Nanobody variants at the surface of RuvA

The starting design was a 121-residue nanobody (VHH) modelled against the Holliday junction branch migration subunit RuvA from Clostridiaceae. It sat across a mixed surface of helices, strands and loops, using all three CDRs and part of its framework. Every structure here was predicted, and every effect reflects a model's rating of the interface, with nothing measured.

Target sequence: MFEYIKGKVSDVIIDKIIIEVGGIGYRIFSSINSAANIKQGDNVTVFTHFVLKEDEISLYGFITRKELDMFQKLISVSKVGPKVAISILSTYSPESLANNIMNNNIANISKAPGVGKKTAERIILELKDKVKHYGLELDYDSGLDYSSSNDEVVDALISLGYHRQEAERILSSIKDNNLTTEEMIKEALKLLMK

Starting binder sequence: QVQLQESGGGLVQPGGSLRLSCAASGFTLSNSFMVWVRQAPEKGLEWVSYILGGINKIYYADSVKGRFTVSRDNAKNTLYLQMNSLKPEDAAQYYCAKPWFSSDSSDTYYRGQGTQVTVSS

Predicted starting complex, target first:
């Protein structure tokens, strides 16, 4: 029914987004990743999944089509509902999740709250062939999964004698999202050596 | 059953520091998604930081990066927000929160009553 909602953000309530359109406030359940990238007063488009059941009328939505697409794939998996799907998308980007699915990484997928080993195995089994296009886009954009790349950079800085917290703080200050692992290490060392 | 208690707010001059605490009971912080949010009188809730317990990652809003640091004491089940180089625009009621999707309850998020941070010259 609702493909997207375009309007002014009247409020962000942690993982709920309120979009005002023509005097109507639409309440949309979202991931932390989507909600964290918008502010009250912004004009945004939220891509939505509408649920109408006997005891539920709900909007789920995300600020990117990729995140909505992955949400819809996740909820198509048996025993995976919207709450679990949002938990997963609040833990991983669509691209990072696709990498974990394609690499059979049960342990990482299970780190999302509400996801046990059996559920992670089911997600991998049912989605492995449906998420390959996320990996291709990730390859040409960054060459590495952000989660994996950041862990490698942090580990490298620790091995050079820096504290984990300091390494993570410096990495959070680097805003270029297209650096390779080697480039990230070089940029972080430049900042740490000041 | 789930309870969150914020403390450590107060009046501080610009450039000063405060450390906020969030004592949690009824659940274990180490595997929970937690969010620091703030609310100024004429603004909605603004997220400050979120903590991905399962992968032990911490994210900060651009407005506080380099000035605010989150830490956690798992033995005390307590989350901390160290706020340095405070600015007048940081003045707000501060809350720690457990998001809807990480709640054991199907339709609630949890927060405490908050703690007030006032920054005045």
């Amino acid at each position: 029914m609702f493909e997207y909602i375009k309007g002014k953000v009247s409020d962000v309530i942690i993982d709920k987004i309120i979009i005002e359109v023509g005097g109507i406030g639409y309440r949309i359940f979202s991931s932390i990743n989507s909600a964290a990238n918008i502010k009250q007063g912004d004009n945004v488009t939220v891509f939505t999944h509408f649920v109408l059941k006997e005891d539920e009328i709900s909007l789920y939505g995300f600020i990117t089509r990729k995140e909505l697409d992955m949400f819809q794939k996740l909820i198509s998996v048996s025993k995976v509902g919207p709450k679990v799907a949002i938990s997963i998308l609040s833990t991983y980007s669509p691209e990072s999740l696709a990498n974990n699915i394609m690499n059979n990484n049960i342990a990482n997928i299970s780190k999302a709250p509400g996801v046990g080993k059996k559920t992670a195995e089911r997600i991998i089994l049912e989605l492995k062939d449906k998420v390959k296009h996320y990996g291709l886009e990730l390859d040409y954009d960054s060459g590495l999964d952000y989660s994996s790349s950041n862990d490698e950079v942090v580990d490298a800085l620790i091995s050079l004698g820096y504290h984990r917290q300091e390494a993570e703080r410096i990495l959070s200050s680097i805003k270029d999202n297209n650096l390779t692992t080697e480039e990230m290490i070089k940029e972080a060392l430049k900042l740490l050596m000041k | 059953q789930v309870q969150l208690q914020e403390s450590g707010g107060g009046l501080v001059q610009p450039g000063g520091s405060l450390r906020l605490s969030c004592a949690a009971s009824g659940f274990t912080l180490s595997n929970s998604f937690m969010v620091w949010v703030r609310q100024a009188p004429e603004k909605g809730l603004e997220w400050v930081s979120y903590i991905l317990g399962g992968i032990n990652k911490i994210y900060y809003a651009d407005s506080v990066k380099g000035r605010f640091t989150v830490s956690r004491d798992n033995a005390k089940n307590t989350l901390y927000l160290q706020m340095n180089s405070l600015k007048p625009e940081d003045a707000a009621q501060y809350y720690c929160a457990k998001p809807w999707f990480s709640s054991d309850s199907s339709d609630t998020y949890y927060r405490g009553q908050g703690t007030q941070v006032t920054v005045s010259s």

Numbering is sequential along each chain, not by an antibody scheme. In CDR3, Trp100 lay against target Asp15, Phe29, Lys83 and Ile86, and Phe101 against target Asp15, Ile32, Ile86, Ser87 and Ser90. Binder Phe33 and Tyr50 also met target Ile32, while binder Val37, Pro99 and Tyr109 gathered around target Ile14. This design began as the current lead.

Trial 1 combined F33N and G54Y and scored far below the current lead. Binder Phe33 had covered target Ile32, Ser90, Thr91 and Pro113, while Gly54 had grazed target Lys111. The variant could not be placed reliably. Losing the nonpolar ring or crowding the glycine site might each be responsible.

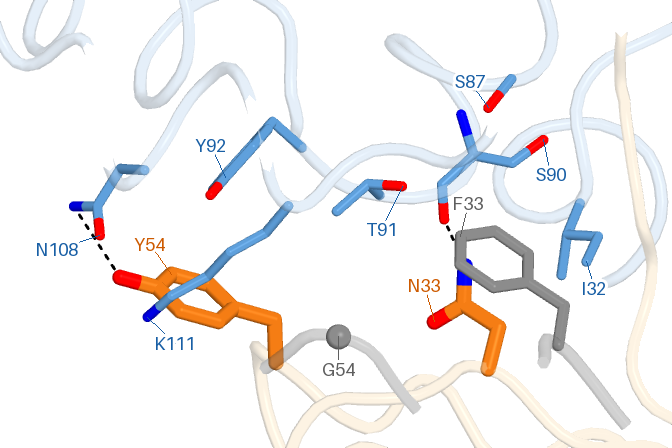
F33N and G54Y near target Ile32, Ser90, Thr91 and Lys111, with old side chains gray, new ones orange and target residues blue. Only one of the repeated predictions is pictured each time, with dashes for its possible hydrogen bonds; the text follows the consensus of the predictions, so the two can differ.

Trial 2, P99N, was computed to be strongly unfavorable. The proline had rested on target Ile14 and Ile32, and no dependable pose emerged without it. Asparagine is a poor partner for isoleucines, and it may also have loosened the backbone leading into the CDR3 aromatics.

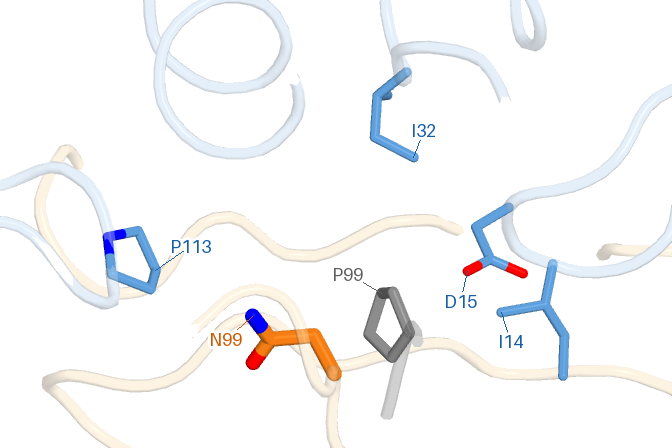
P99N with target Ile14, Asp15, Ile32 and Pro113.

Trial 3 made F33Q alone, leaving the nanobody far less likely to bind, by the model. The new contacts were uncertain, but this edit isolated position 33. A flexible amide apparently could not replace an aromatic face over target Ile32 and Pro113.

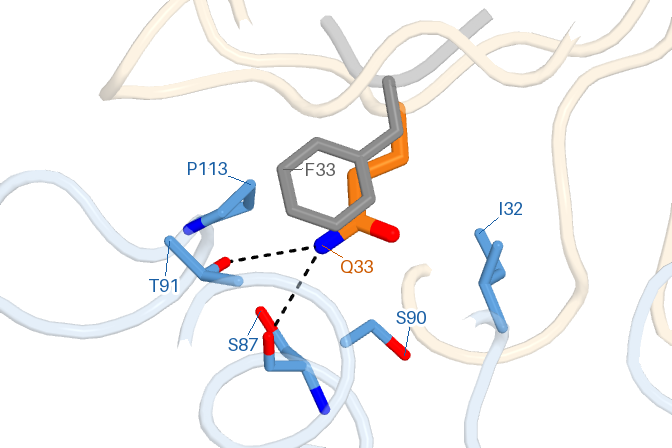
F33Q with target Ile32, Ser90, Thr91 and Pro113.

Trial 4 paired I55K with F101S and scored far below the current lead. Binder Ile55 had touched target Thr91 and Lys111, and Phe101 had spanned the patch around target Ile32 and Ile86. With no trustworthy pose, the explanations are guesses: the new lysine may have repelled target Lys111, and serine would leave that patch largely uncovered.

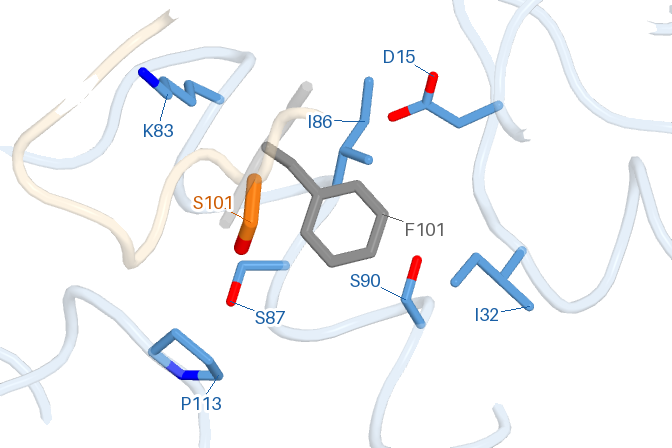
F101S, laid onto the earlier design's pose, with target Asp15, Ile32, Ile86 and Ser90.

In trial 5, F101T by itself was computed to be unfavorable. Again the model gave no reliable placement. Threonine retains a methyl group, but is probably too short to bridge target Ile32 and Ile86 as the phenyl ring did.

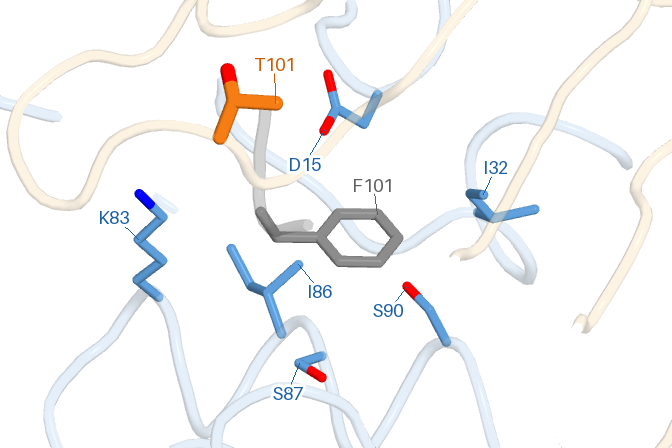
F101T, laid onto the earlier design's pose, with target Ile32, Ile86, Ser87 and Ser90.

Trial 6, F101L with Y109G, made binding much less likely by the model. Leucine kept position 101 hydrophobic, though without a flat ring, and glycine removed the side chain that had lain on target Ile13 and Ile14. The pose was too uncertain to read, and the cost cannot be divided between the edits.

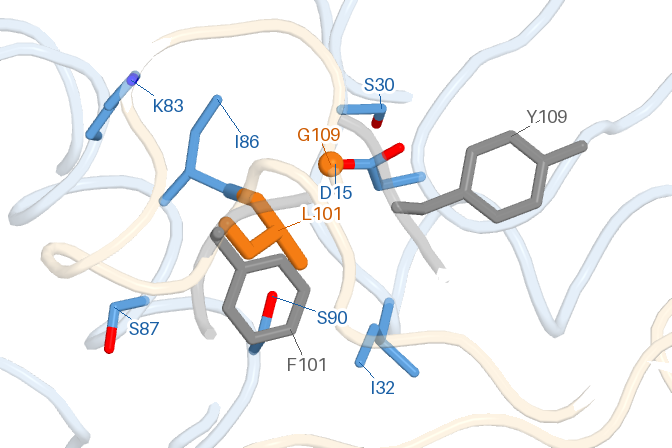
F101L and Y109G, with target Asp15, Ile32, Ile86 and Ser90 drawn.

Trial 7 introduced S105D, which scored above the current lead and was carried forward. Binder Ser105 had formed a backbone hydrogen bond to target Lys83, whereas the aspartate only brushed that residue. The contacts do not explain the gain, although a negative charge near lysine could offer longer-range attraction.

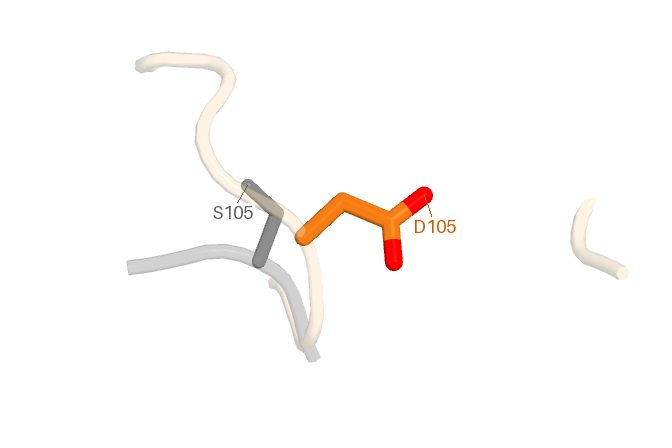
S105D, with no target residue close enough to be drawn.

Trial 8 added S102D, was computed to be favorable, and became the current lead. The serine had scarcely reached target Pro113, and the aspartate settled against it. The pose moved, taking binder Val37 and Pro99 off target Ile14. Proline offers no charge to pair with, so the benefit may have come from closer fit or from general attraction to a lysine-bearing surface.

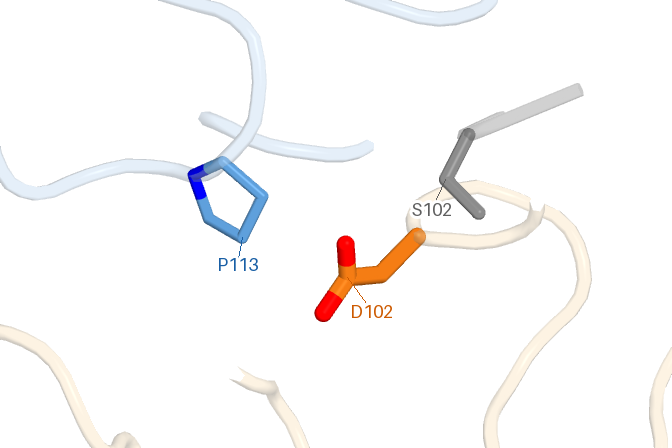
S102D beside target Pro113.

Trial 9 changed the same position with D102H and scored far below the current lead. Histidine still met target Pro113, and binder Pro99 regained target Ile14 as the pose shifted, so the contacts do not account for the drop. Taken together, serine, aspartate and histidine suggest a preference for a compact acidic group here.

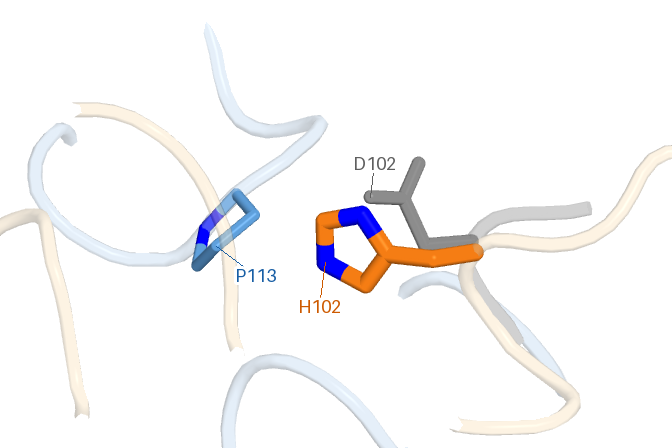
D102H beside target Pro113.

Trial 10 combined L52Q and W100Q, and the model judged the result less likely to bind. Binder Gln52 kept leucine's contact with target Thr91 and added a hydrogen bond to the backbone of target Lys111. Gln100, however, had no stable partner, giving up tryptophan's broad packing and backbone hydrogen bond to target Asp15. In the altered pose, binder Phe101 also lost target Asp15, and binder Leu45 lost target Ile13. These losses plausibly outweighed the new bond.

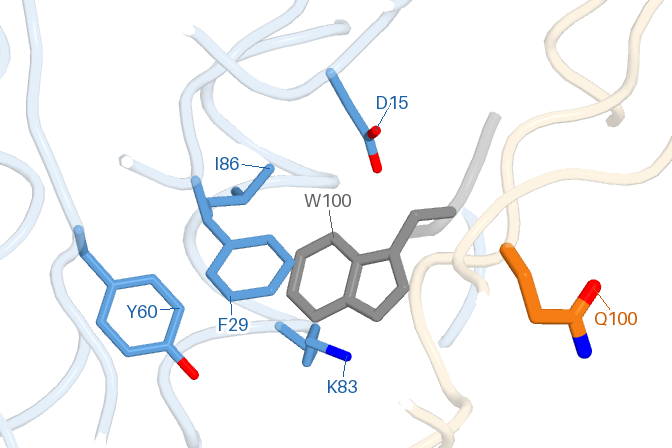
W100Q with target Asp15, Phe29, Lys83 and Ile86.

In trial 11, A97F and Y109W together were computed to be highly unfavorable. Binder Ala97 had just reached target Ile14, but phenylalanine found no lasting contact. Trp109 stayed on target Ile13 and hydrogen-bonded to target Asp15, while losing target Ile14. The binder shifted, bringing its Val35 onto target Ile14 and its Leu45 off target Ile13. Enlarging both residues may have crowded the base of CDR3.

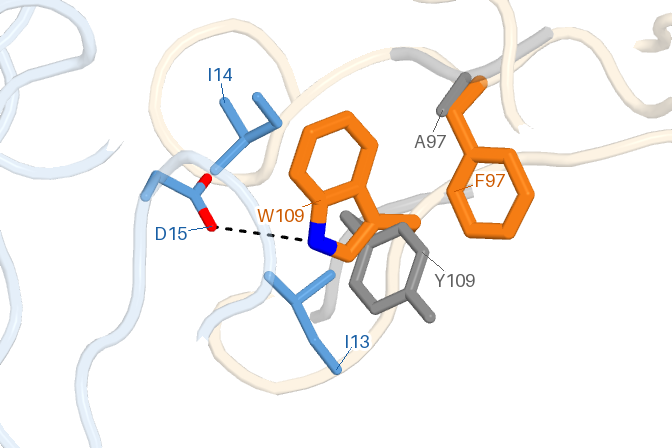
Y109W and A97F with target Ile13, Ile14 and Asp15.

Trial 12 brought in F33W and G54P and scored above the current lead, so both were kept. Binder Trp33 held phenylalanine's contacts with target Ile32 and Ser90 and also reached target Pro113. Pro54 leaned on target Lys111, which glycine had only skimmed. As the pose adjusted, binder Val35 and Val37 met target Ile14, and binder Tyr50 hydrogen-bonded to its backbone. Binder Gly44 lost its hydrogen bond to target Gln40, and binder Leu45 left target Ile13. A wider ring and a stiffer CDR2 could both have helped, but neither edit was tested alone.

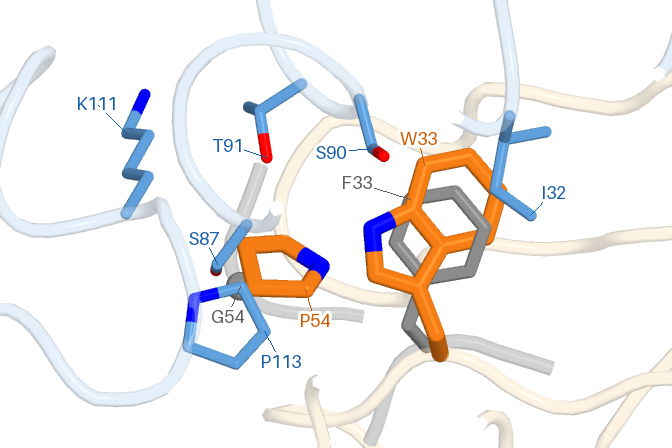
F33W and G54P with target Ile32, Ser90, Lys111 and Pro113.

Trial 13, L52V with F101I, was far less likely to bind than the current lead, by the model. Binder Val52 retained target Thr91 but lost target Pro113. Ile101 kept the backbone hydrogen bond to target Asp15, yet no longer packed against target Asp15, Ile32 or Ser90. Binder Lys57 lost hydrogen bonds to target Asn33 and Thr91, and binder Tyr59 left target Ile32. New contacts from binder Trp33, Pro54 and Ile55 did not compensate. Both edits preserved hydrophobicity, which suggests that reach and shape mattered too.

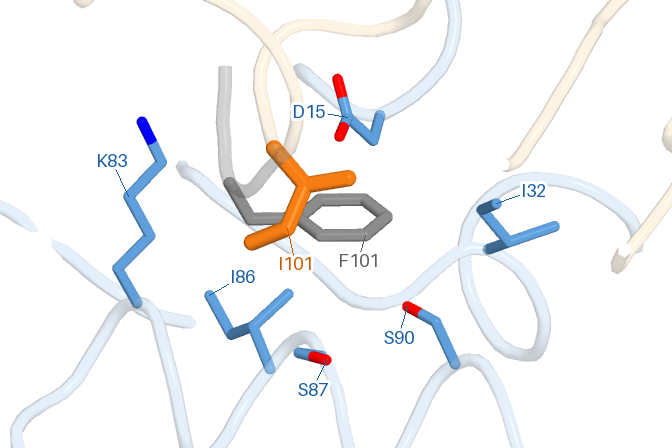
F101I with target Asp15, Ile32, Lys83, Ile86 and Ser90.

Trial 14 made D107E, an edit computed to be unfavorable. The aspartate had only glancing contact with target Lys16, and glutamate made similarly faint contact with target Lys16 and Phe29. Elsewhere, binder Trp33, Gly44 and Leu45 gained contacts, while binder Tyr50 lost packing with target Ile14 and binder Leu52 left target Thr91 and Pro113. The local contacts explain little, so the shifted pose may have carried the cost.

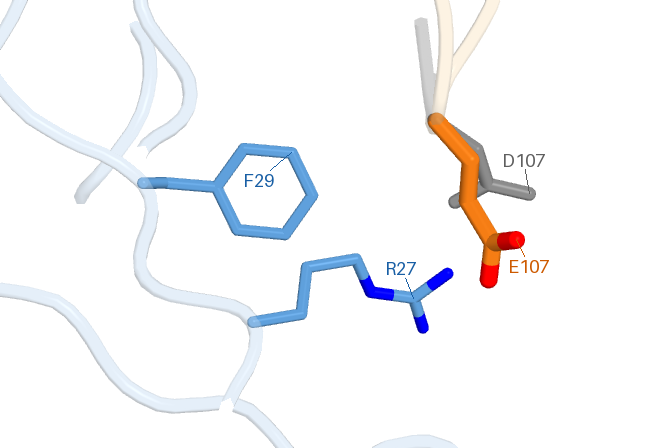
D107E with target Arg27 and Phe29, the old binder laid onto the new pose.

Trial 15, W100D, scored far below the current lead. Aspartate made a backbone hydrogen bond to target Lys83, but gave up the one to target Asp15 and the ring's packing across target Asp15, Phe29, Lys83 and Ile86. The pose moved and CDR2 contacts rearranged. A small charged group probably suits this partly hydrophobic site poorly, particularly near the target's own aspartate.

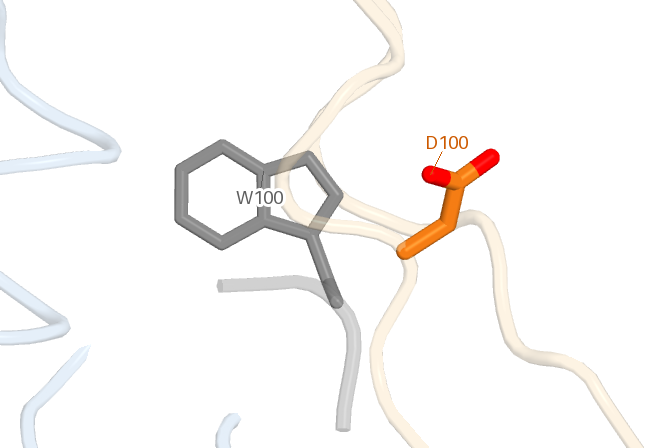
W100D, the old binder laid onto the new pose, with no target residue close enough to be drawn.

The best design overall came from trial 12 and carried F33W, G54P, S102D and S105D. It scored far above the start, and its interface was predicted with confidence.

Final binder sequence: QVQLQESGGGLVQPGGSLRLSCAASGFTLSNSWMVWVRQAPEKGLEWVSYILGPINKIYYADSVKGRFTVSRDNAKNTLYLQMNSLKPEDAAQYYCAKPWFDSDDSDTYYRGQGTQVTVSS

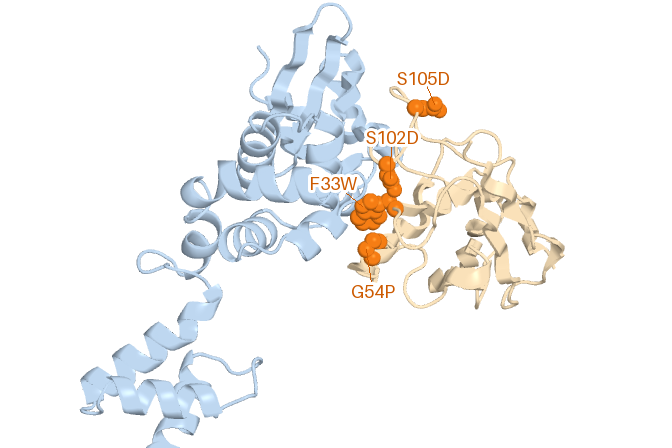
The whole final complex, with the target pale blue, the binder pale orange and side chains that differ from the start as orange spheres.

For this target, the predictions favor large aromatics at the center of the interface: binder Trp100 over target Phe29 and Ile86, Phe101 between target Ile32 and Ile86, and a ring at position 33 over target Ile32 and Pro113. Tryptophan at 33 did best, in company with proline at 54. Around this core, they favor Pro99 and aspartates at binder positions 102, 105 and 107. Binder Leu52 on target Thr91 and Pro113, and Tyr109 on target Ile13 and Ile14, also look worth keeping, though they were changed only in paired edits. The predictions argue against polar replacements for the central rings, asparagine at 99, histidine at 102, glutamate at 107, and added bulk at 97 and 109 together. Variants that gained a hydrogen bond while giving up aromatic packing consistently scored lower.